# Side-chain swaps in an antibody Fv modelled against a DUF4902 protein

The starting design was an antibody Fv, modelled with both its heavy chain (HC) and light chain (LC) resting against a DUF4902 domain-containing protein from Sphingomonadaceae. Every structure and outcome described here is a computed prediction, not a laboratory measurement.

Target sequence: MRSHLEFRSGALRDPPATALRGELLARQLMIGLPAQGYRIKNVVAEDWGWCVAVDNPGFALWIGCGALVGHDDGHLCFIHPSKPRLWTWMGRVDARETVDRLASALESCIRRSGVAHHLRWWSEEEVKAGRR

Starting design: VH: QVQLTESGPGLVAPSQSLSITCTVSGFDLIYYAVHWVRQPPGKGLEWLVVIWMLGQKKYNSALKSRLSISKDNSKSQVFLKMNSLQTDDTAMYYCARLRLHVYWGQGTTLTVSS VL: DIELTQSPATLSVTPGDSVSLSCRASQSIYSHLHWYQQKSHESPRLLIKYANQLVSGIPSRFSGSGSGTDFTLSINSVETEDFGMYFCQQGYSYPYTFGGGTKLEIK

Here is the predicted structure of the unmutated complex.
Amino acid sequence: MRSHLEFRSGALRDPPATALRGELLARQLMIGLPAQGYRIKNVVAEDWGWCVAVDNPGFALWIGCGALVGHDDGHLCFIHPSKPRLWTWMGRVDARETVDRLASALESCIRRSGVAHHLRWWSEEEVKAGRR
Amino acid sequence: QVQLTESGPGLVAPSQSLSITCTVSGFDLIYYAVHWVRQPPGKGLEWLVVIWMLGQKKYNSALKSRLSISKDNSKSQVFLKMNSLQTDDTAMYYCARLRLHVYWGQGTTLTVSS
Amino acid sequence: DIELTQSPATLSVTPGDSVSLSCRASQSIYSHLHWYQQKSHESPRLLIKYANQLVSGIPSRFSGSGSGTDFTLSINSVETEDFGMYFCQQGYSYPYTFGGGTKLEIK
């Protein structure tokens, strides 16, 4: 299941004065995701950048927007939930299809935003095992 | 709540190696970077290293040849190793989050002495 | 590496006095400066983030100002619990660096 997306884009490079990197990327999603039928619930600052939450029935669904370490034009997105099944107040729910649709929408937003390159998806298993 | 807790050997002889573990709770290492900082007795704070969520690392250049960092995301643990210890490596060692939200561990003392 | 220079090294005051502590960066760090308090045998405590943003739970007598290279921490009407060490830290560029500290002590 697609969990983390790294990519490069000069168009989404935050200015040096920016307190939290990922702000331009988050602003791009605030435009691009609604255009694909998602409703933005909120946008909240976090250690790694910006959390873009979208409305979703049954469980919390959000995209983290941050920096890819070591590159001024490097970007990292990650999707919650990162696991295929969730425990909710209504019991266990399968998140795979919902996350896959959001992952595809996220990639579409990024590709339409300009010159994005070196796109690479990570599964949660790959992230937990560390980069090869 | 967010907690970071350091554990280490306490006393180590010169030329030996240090291994310190940071155990975290209240957050997942796949989303958050963890830093190490040390403080010699009566002195200021010295930043050592950071490990990011995808395992990327950045080291204090003065100490890079002697430092390594790793983590086990499943165990919620971050590991600091330092080789070739000298008496001036005697310090309190902290693990921390140091971005928008700041959390410090309580620290663990390392004494390097014969 | 970005060097942070704190002054004065020691500041002796009577409770009720107002004080200012200085931190100067060797290059522009925009507003990526953070202020910590540290009491004996304790971990650092964040007071001010991003030059002037008071952290939740910190008394309003603390304030921060400055940008670029020159930064100030102000304590209006020092209380007895405020005595201890104060450090600035830059979070603009790795390696993160700390100032040498200012000791605030009772006169």

Residues are numbered sequentially along each chain, not by an antibody scheme. Binder residues carry the prefix HC or LC, and all others belong to the target.

The third HC loop met a target loop bearing the acidic pair E46 and D47. HC R97 formed a salt bridge with D47, HC H101 hydrogen-bonded to it, and HC R99 lay against it. From the first HC loop, HC Y32 hydrogen-bonded to E46 and HC Y31 rested on F78. The second HC loop covered the hydrophobic V69, L76, W122 and V127, while the LC lay along the target loop from P16 to A19.

## 1. HC I30V, HC L54F, LC H32N and LC Y92W

The first candidate combined four swaps. HC I30V shortened a residue touching E124, V127 and K128 on a target helix, and HC L54F enlarged one touching L76, W122 and V127. LC H32N replaced a histidine that contacted A19 and hydrogen-bonded to the T18 backbone, and LC Y92W enlarged a ring lying on P16.

This candidate was predicted to bind far worse than the start, which remained the working design. The Fv could not be placed reliably on the target, so no new contacts explained the loss, and no single swap could be blamed.

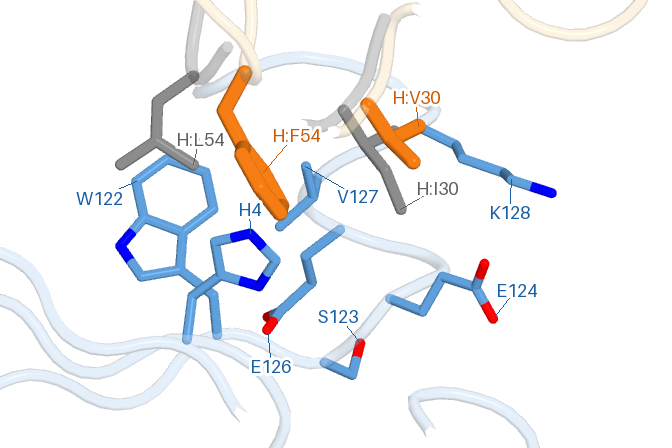
HC L54F and HC I30V laid onto the earlier pose near target H4, W122, E124, V127 and K128, with old side chains gray, new ones orange and target residues blue. In every panel, a dashed line is a polar contact in that particular model; only those that persist from model to model count as bonds in the text.

## 2. HC W52Y

HC W52Y put a smaller aromatic ring where tryptophan had leaned on target V69. Predicted binding was about the same, and the swap was not kept. Tyrosine also reached V69, suggesting that this small hydrophobic contact did not need the full indole.

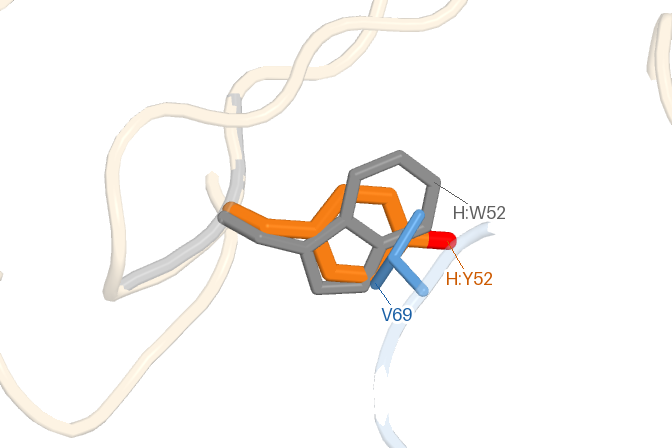
HC W52Y beside target V69.

## 3. HC H101K

HC H101K replaced a histidine that hydrogen-bonded to target D47 through both backbone and side chain. The candidate was expected to be neither a stronger nor a weaker binder, so the working design stood. Lysine kept only the backbone bond and formed no salt bridge, despite its positive charge. The histidine side-chain bond therefore seemed dispensable.

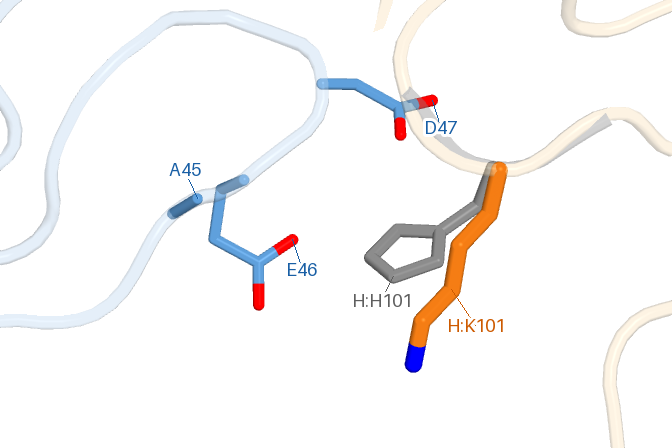
HC H101K with target A45, E46 and D47.

## 4. HC Y31H

HC Y31H exchanged the tyrosine that rested on target F78 and hydrogen-bonded to S82. The prediction showed little change in binding, and tyrosine stayed. Histidine held on to F78 but lost S82, which suggested that a ring mattered more here than that hydrogen bond.

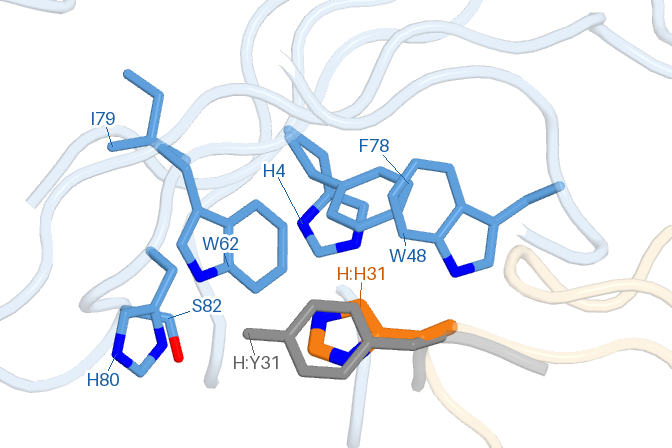
HC Y31H among target W48, W62, F78, H80 and S82.

## 5. HC I30A

HC I30A cut the isoleucine lying against target E124, V127 and K128 back to a methyl side chain. This candidate was predicted to bind better and became the working design.

Alanine made no persistent target contact. Elsewhere, HC L54 lost W122, HC N73 lost its hydrogen bond to the V127 backbone, and HC D28 was no longer close to E124. Since those last two residues are both negative, the smaller side chain may have let the loop settle with less repulsion, outweighing the lost contacts.

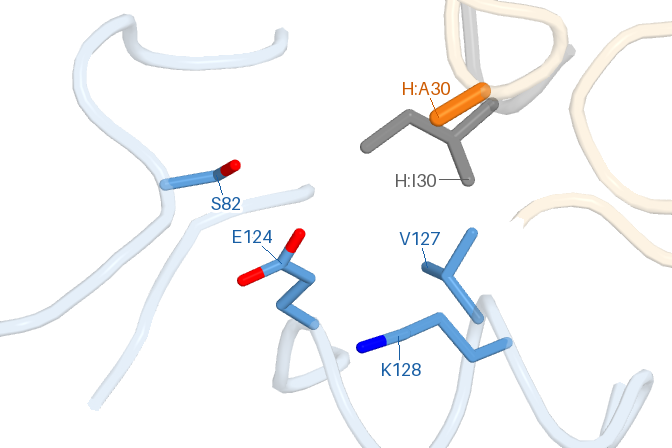
HC I30A near target S82, E124, V127 and K128.

## 6. HC G55F

HC G55F added a large ring in the second HC loop, where glycine had made no lasting contact with the target. The result was expected to be a stronger binder, and the swap was carried forward with HC I30A.

Phenylalanine lay against target K128. Lysine has a long hydrocarbon stem beneath its charged tip, which makes it a reasonable partner for an aromatic face. Covering part of that side chain probably accounted for the gain.

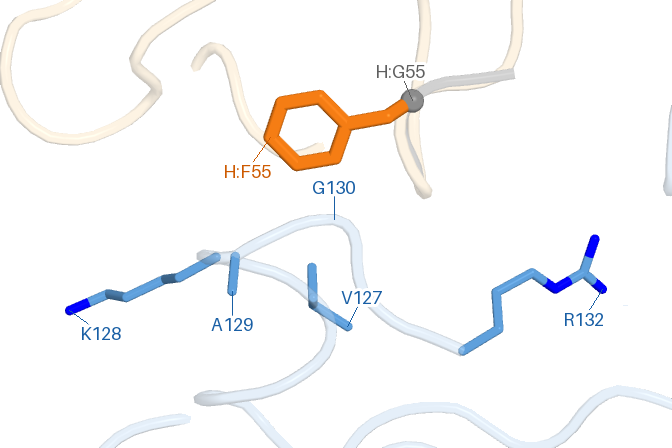
HC G55F beside target V127, K128, A129, G130 and R132.

## 7. HC L54V

HC L54V shortened a leucine that, in the working design, touched target H4, L76 and V127. The candidate was predicted to bind worse and was set aside. Valine retained only V127. It is hydrophobic too, but it branches closer to the backbone and apparently lacked the reach to span this patch.

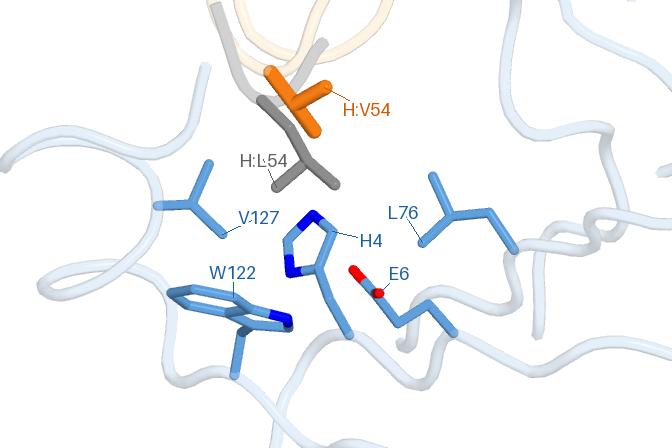
HC L54V with target H4, E6, L76, W122 and V127.

## 8. HC Y31G

HC Y31G removed a side chain that by now nestled among target W48, W62 and F78. A far weaker binder was expected, and tyrosine was retained.

Glycine only grazed W48. Together with the neutral histidine swap, this suggested that the target's aromatic cluster needed a ring to fill it. The extra backbone freedom of glycine may also have loosened the loop.

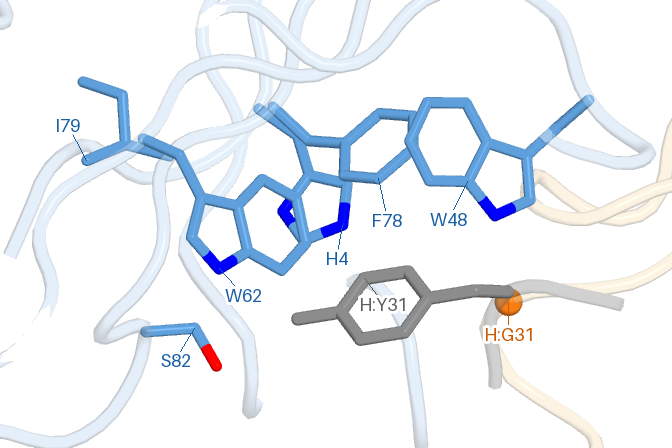
HC Y31G among target W48, W62, F78 and S82.

## 9. HC L100Y

HC L100Y introduced a ring where leucine had contacted target L20, A45 and E46. Binding was predicted to be much as before, and the working design kept leucine. Tyrosine touched L20 and A45 but no longer E46. The site appeared to accept the added bulk without offering it a new partner.

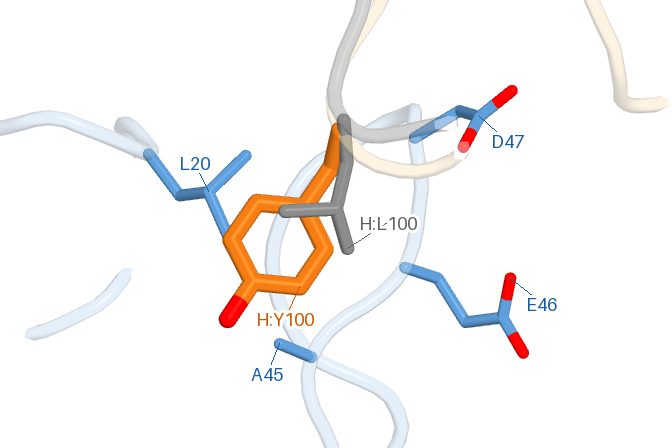
HC L100Y near target L20, A45, E46 and D47.

## 10. HC R97Y

HC R97Y replaced the arginine salt-bridged to target D47 with an uncharged aromatic residue. The candidate was predicted to bind far worse and was dropped.

No dependable binding pose emerged, so the contacts of tyrosine could not be read. Because the swap was made alone, the charge pair was likely an anchor for the interface, although a poor fit of the rigid ring could also have contributed.

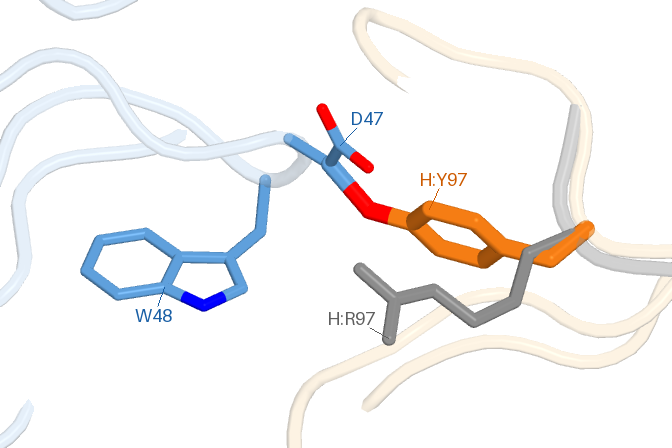
HC R97Y with target D47 and W48.

## 11. LC H32N

LC H32N, now on its own, changed the histidine that touched target A19 and hydrogen-bonded to the T18 backbone. Predicted binding hardly moved, and the swap was not adopted.

Asparagine lost the hydrogen bond and merely brushed A19, while HC Y31 gained contact with target H80. The histidine contacts thus seemed expendable. This swap alone was unlikely to explain the first candidate's large loss, though the background had changed since then.

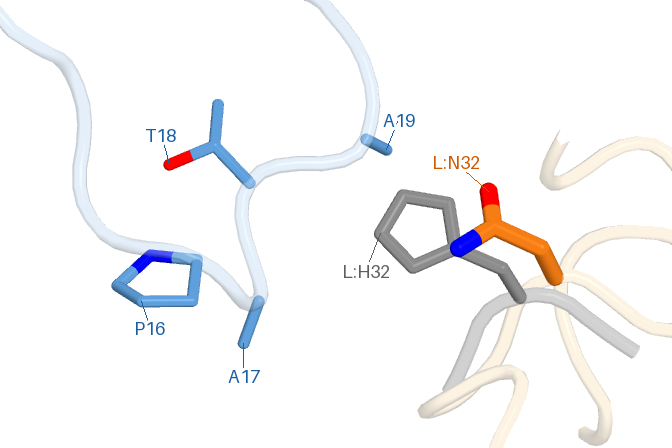
LC H32N along target P16, A17, T18 and A19.

## 12. LC Y30T

LC Y30T placed a short polar side chain where tyrosine had covered target P16 and A17. This candidate was expected to be a weaker binder, leaving the working design unchanged. Threonine reached A17 but not P16. Aromatic faces often stack well on proline rings, and losing such a pairing was the likely cost.

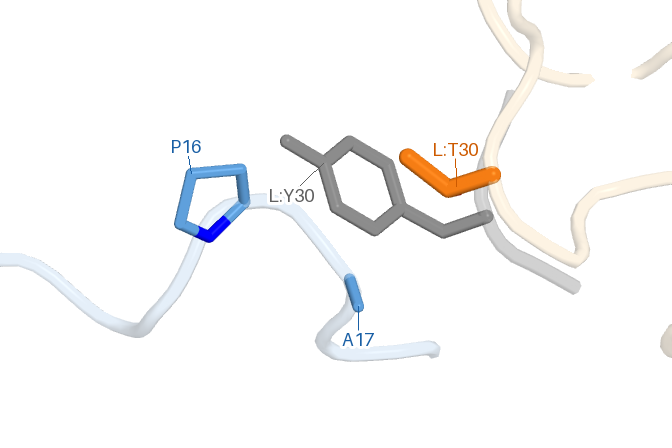
LC Y30T beside target P16 and A17.

## 13. HC W52Y, HC Q56L, LC H32N and LC Y94E

HC W52Y and LC Y94E changed aromatic residues that both touched target V69. HC Q56L replaced a glutamine in faint contact with L68 and V69, and LC H32N again removed the histidine at T18 and A19. The combination was predicted to bind about as well as the working design and was not kept.

HC Y52 and HC L56 both lay against V69, whereas LC E94 had no consistent partner and LC N32 only skimmed A19. HC Y31 also lost contact with W48. Gains and losses may have cancelled, but their shares could not be separated.

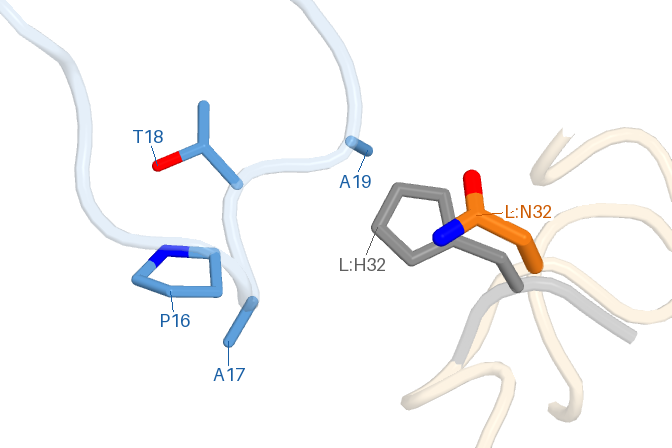
LC H32N with target P16, A17, T18 and A19.

## 14. LC Y50W

LC Y50W enlarged the ring resting on target A19. No real difference in binding was predicted, so tyrosine remained. Tryptophan made the same contact, presumably because an alanine offers little extra surface for a larger ring to cover.

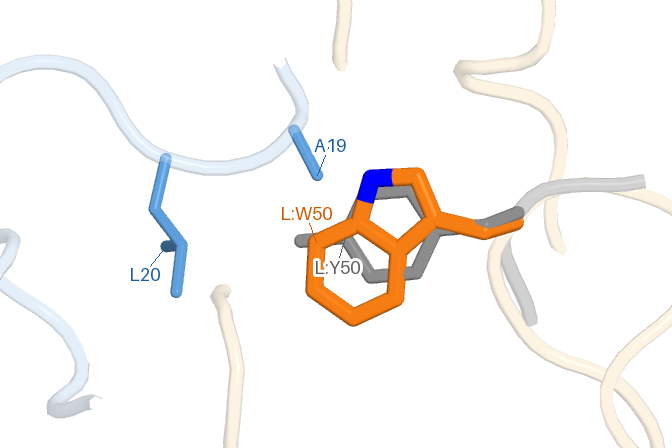
LC Y50W near target A19 and L20.

## 15. HC W52Y, HC Q56R, HC H101K and LC G91D

HC W52Y altered the ring on target V69, and HC Q56R replaced the glutamine that lightly touched L68 and V69. HC H101K changed a residue whose backbone hydrogen-bonded to D47, and LC G91D added an acid where glycine had no stable target contact. The candidate was predicted to bind better, and all four swaps entered the working design.

HC R56 formed a new salt bridge with target E6. HC Y52 kept V69, HC K101 only brushed D47, LC D91 found no steady target partner, and HC Y31 gained H80. The salt bridge was a plausible source of the gain, as HC W52Y and HC H101K had each been neutral on the starting design. However, neither HC Q56R nor LC G91D was tested alone, so the credit belonged to the set.

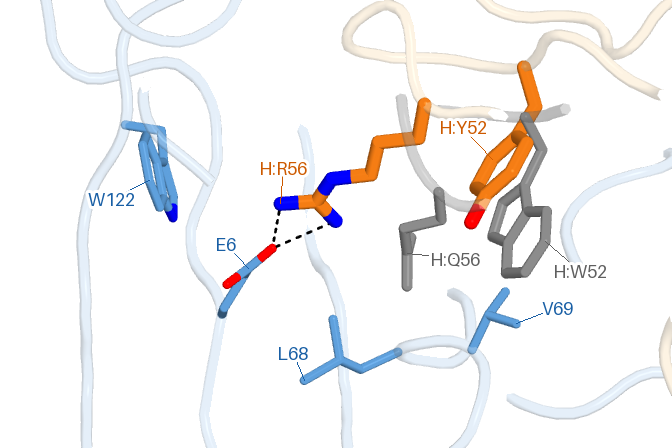
HC Q56R and HC W52Y with target E6, L68, V69 and W122.

## The final design and what the predictions favored

Candidate 15 was the best overall. It carried HC I30A, HC W52Y, HC G55F, HC Q56R, HC H101K and LC G91D. Its interface was modelled with confidence, and it was predicted to bind far better than the start.

Final design: VH: QVQLTESGPGLVAPSQSLSITCTVSGFDLAYYAVHWVRQPPGKGLEWLVVIYMLFRKKYNSALKSRLSISKDNSKSQVFLKMNSLQTDDTAMYYCARLRLKVYWGQGTTLTVSS VL: DIELTQSPATLSVTPGDSVSLSCRASQSIYSHLHWYQQKSHESPRLLIKYANQLVSGIPSRFSGSGSGTDFTLSINSVETEDFGMYFCQQDYSYPYTFGGGTKLEIK

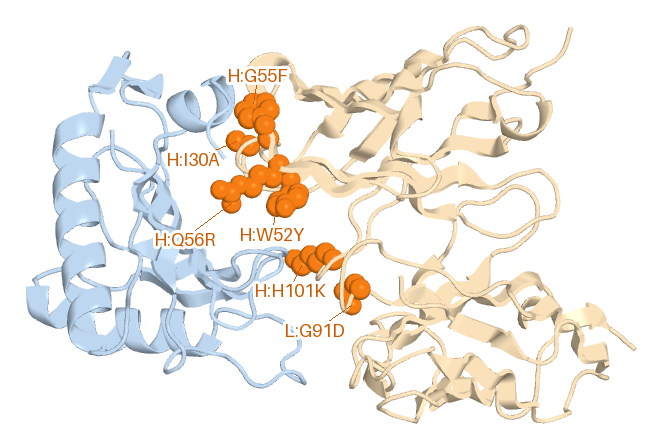
The whole final complex, with the target pale blue, the binder pale orange and side chains that differ from the start shown as orange spheres.

The predictions favored an interface built on arginine at HC 97, paired with target D47, and an aromatic ring at HC 31, set among W48, W62 and F78. Around these, they favored the reach of leucine at HC 54, a ring at HC 55 against K128, and a ring at LC 30 over P16. Alanine was preferred to isoleucine at HC 30, beside the target helix. Arginine at HC 56, facing E6, was supported only as part of a combination.

HC 52, HC 100, HC 101, LC 32 and LC 50 tolerated the single swaps tried, with no predicted benefit from larger rings at HC 100 or LC 50. The changes to avoid were replacing the arginine at HC 97 with an uncharged ring, stripping the rings from HC 31 or LC 30, and shortening HC 54. More tentatively, the predictions also favored keeping acidic binder residues away from target E124.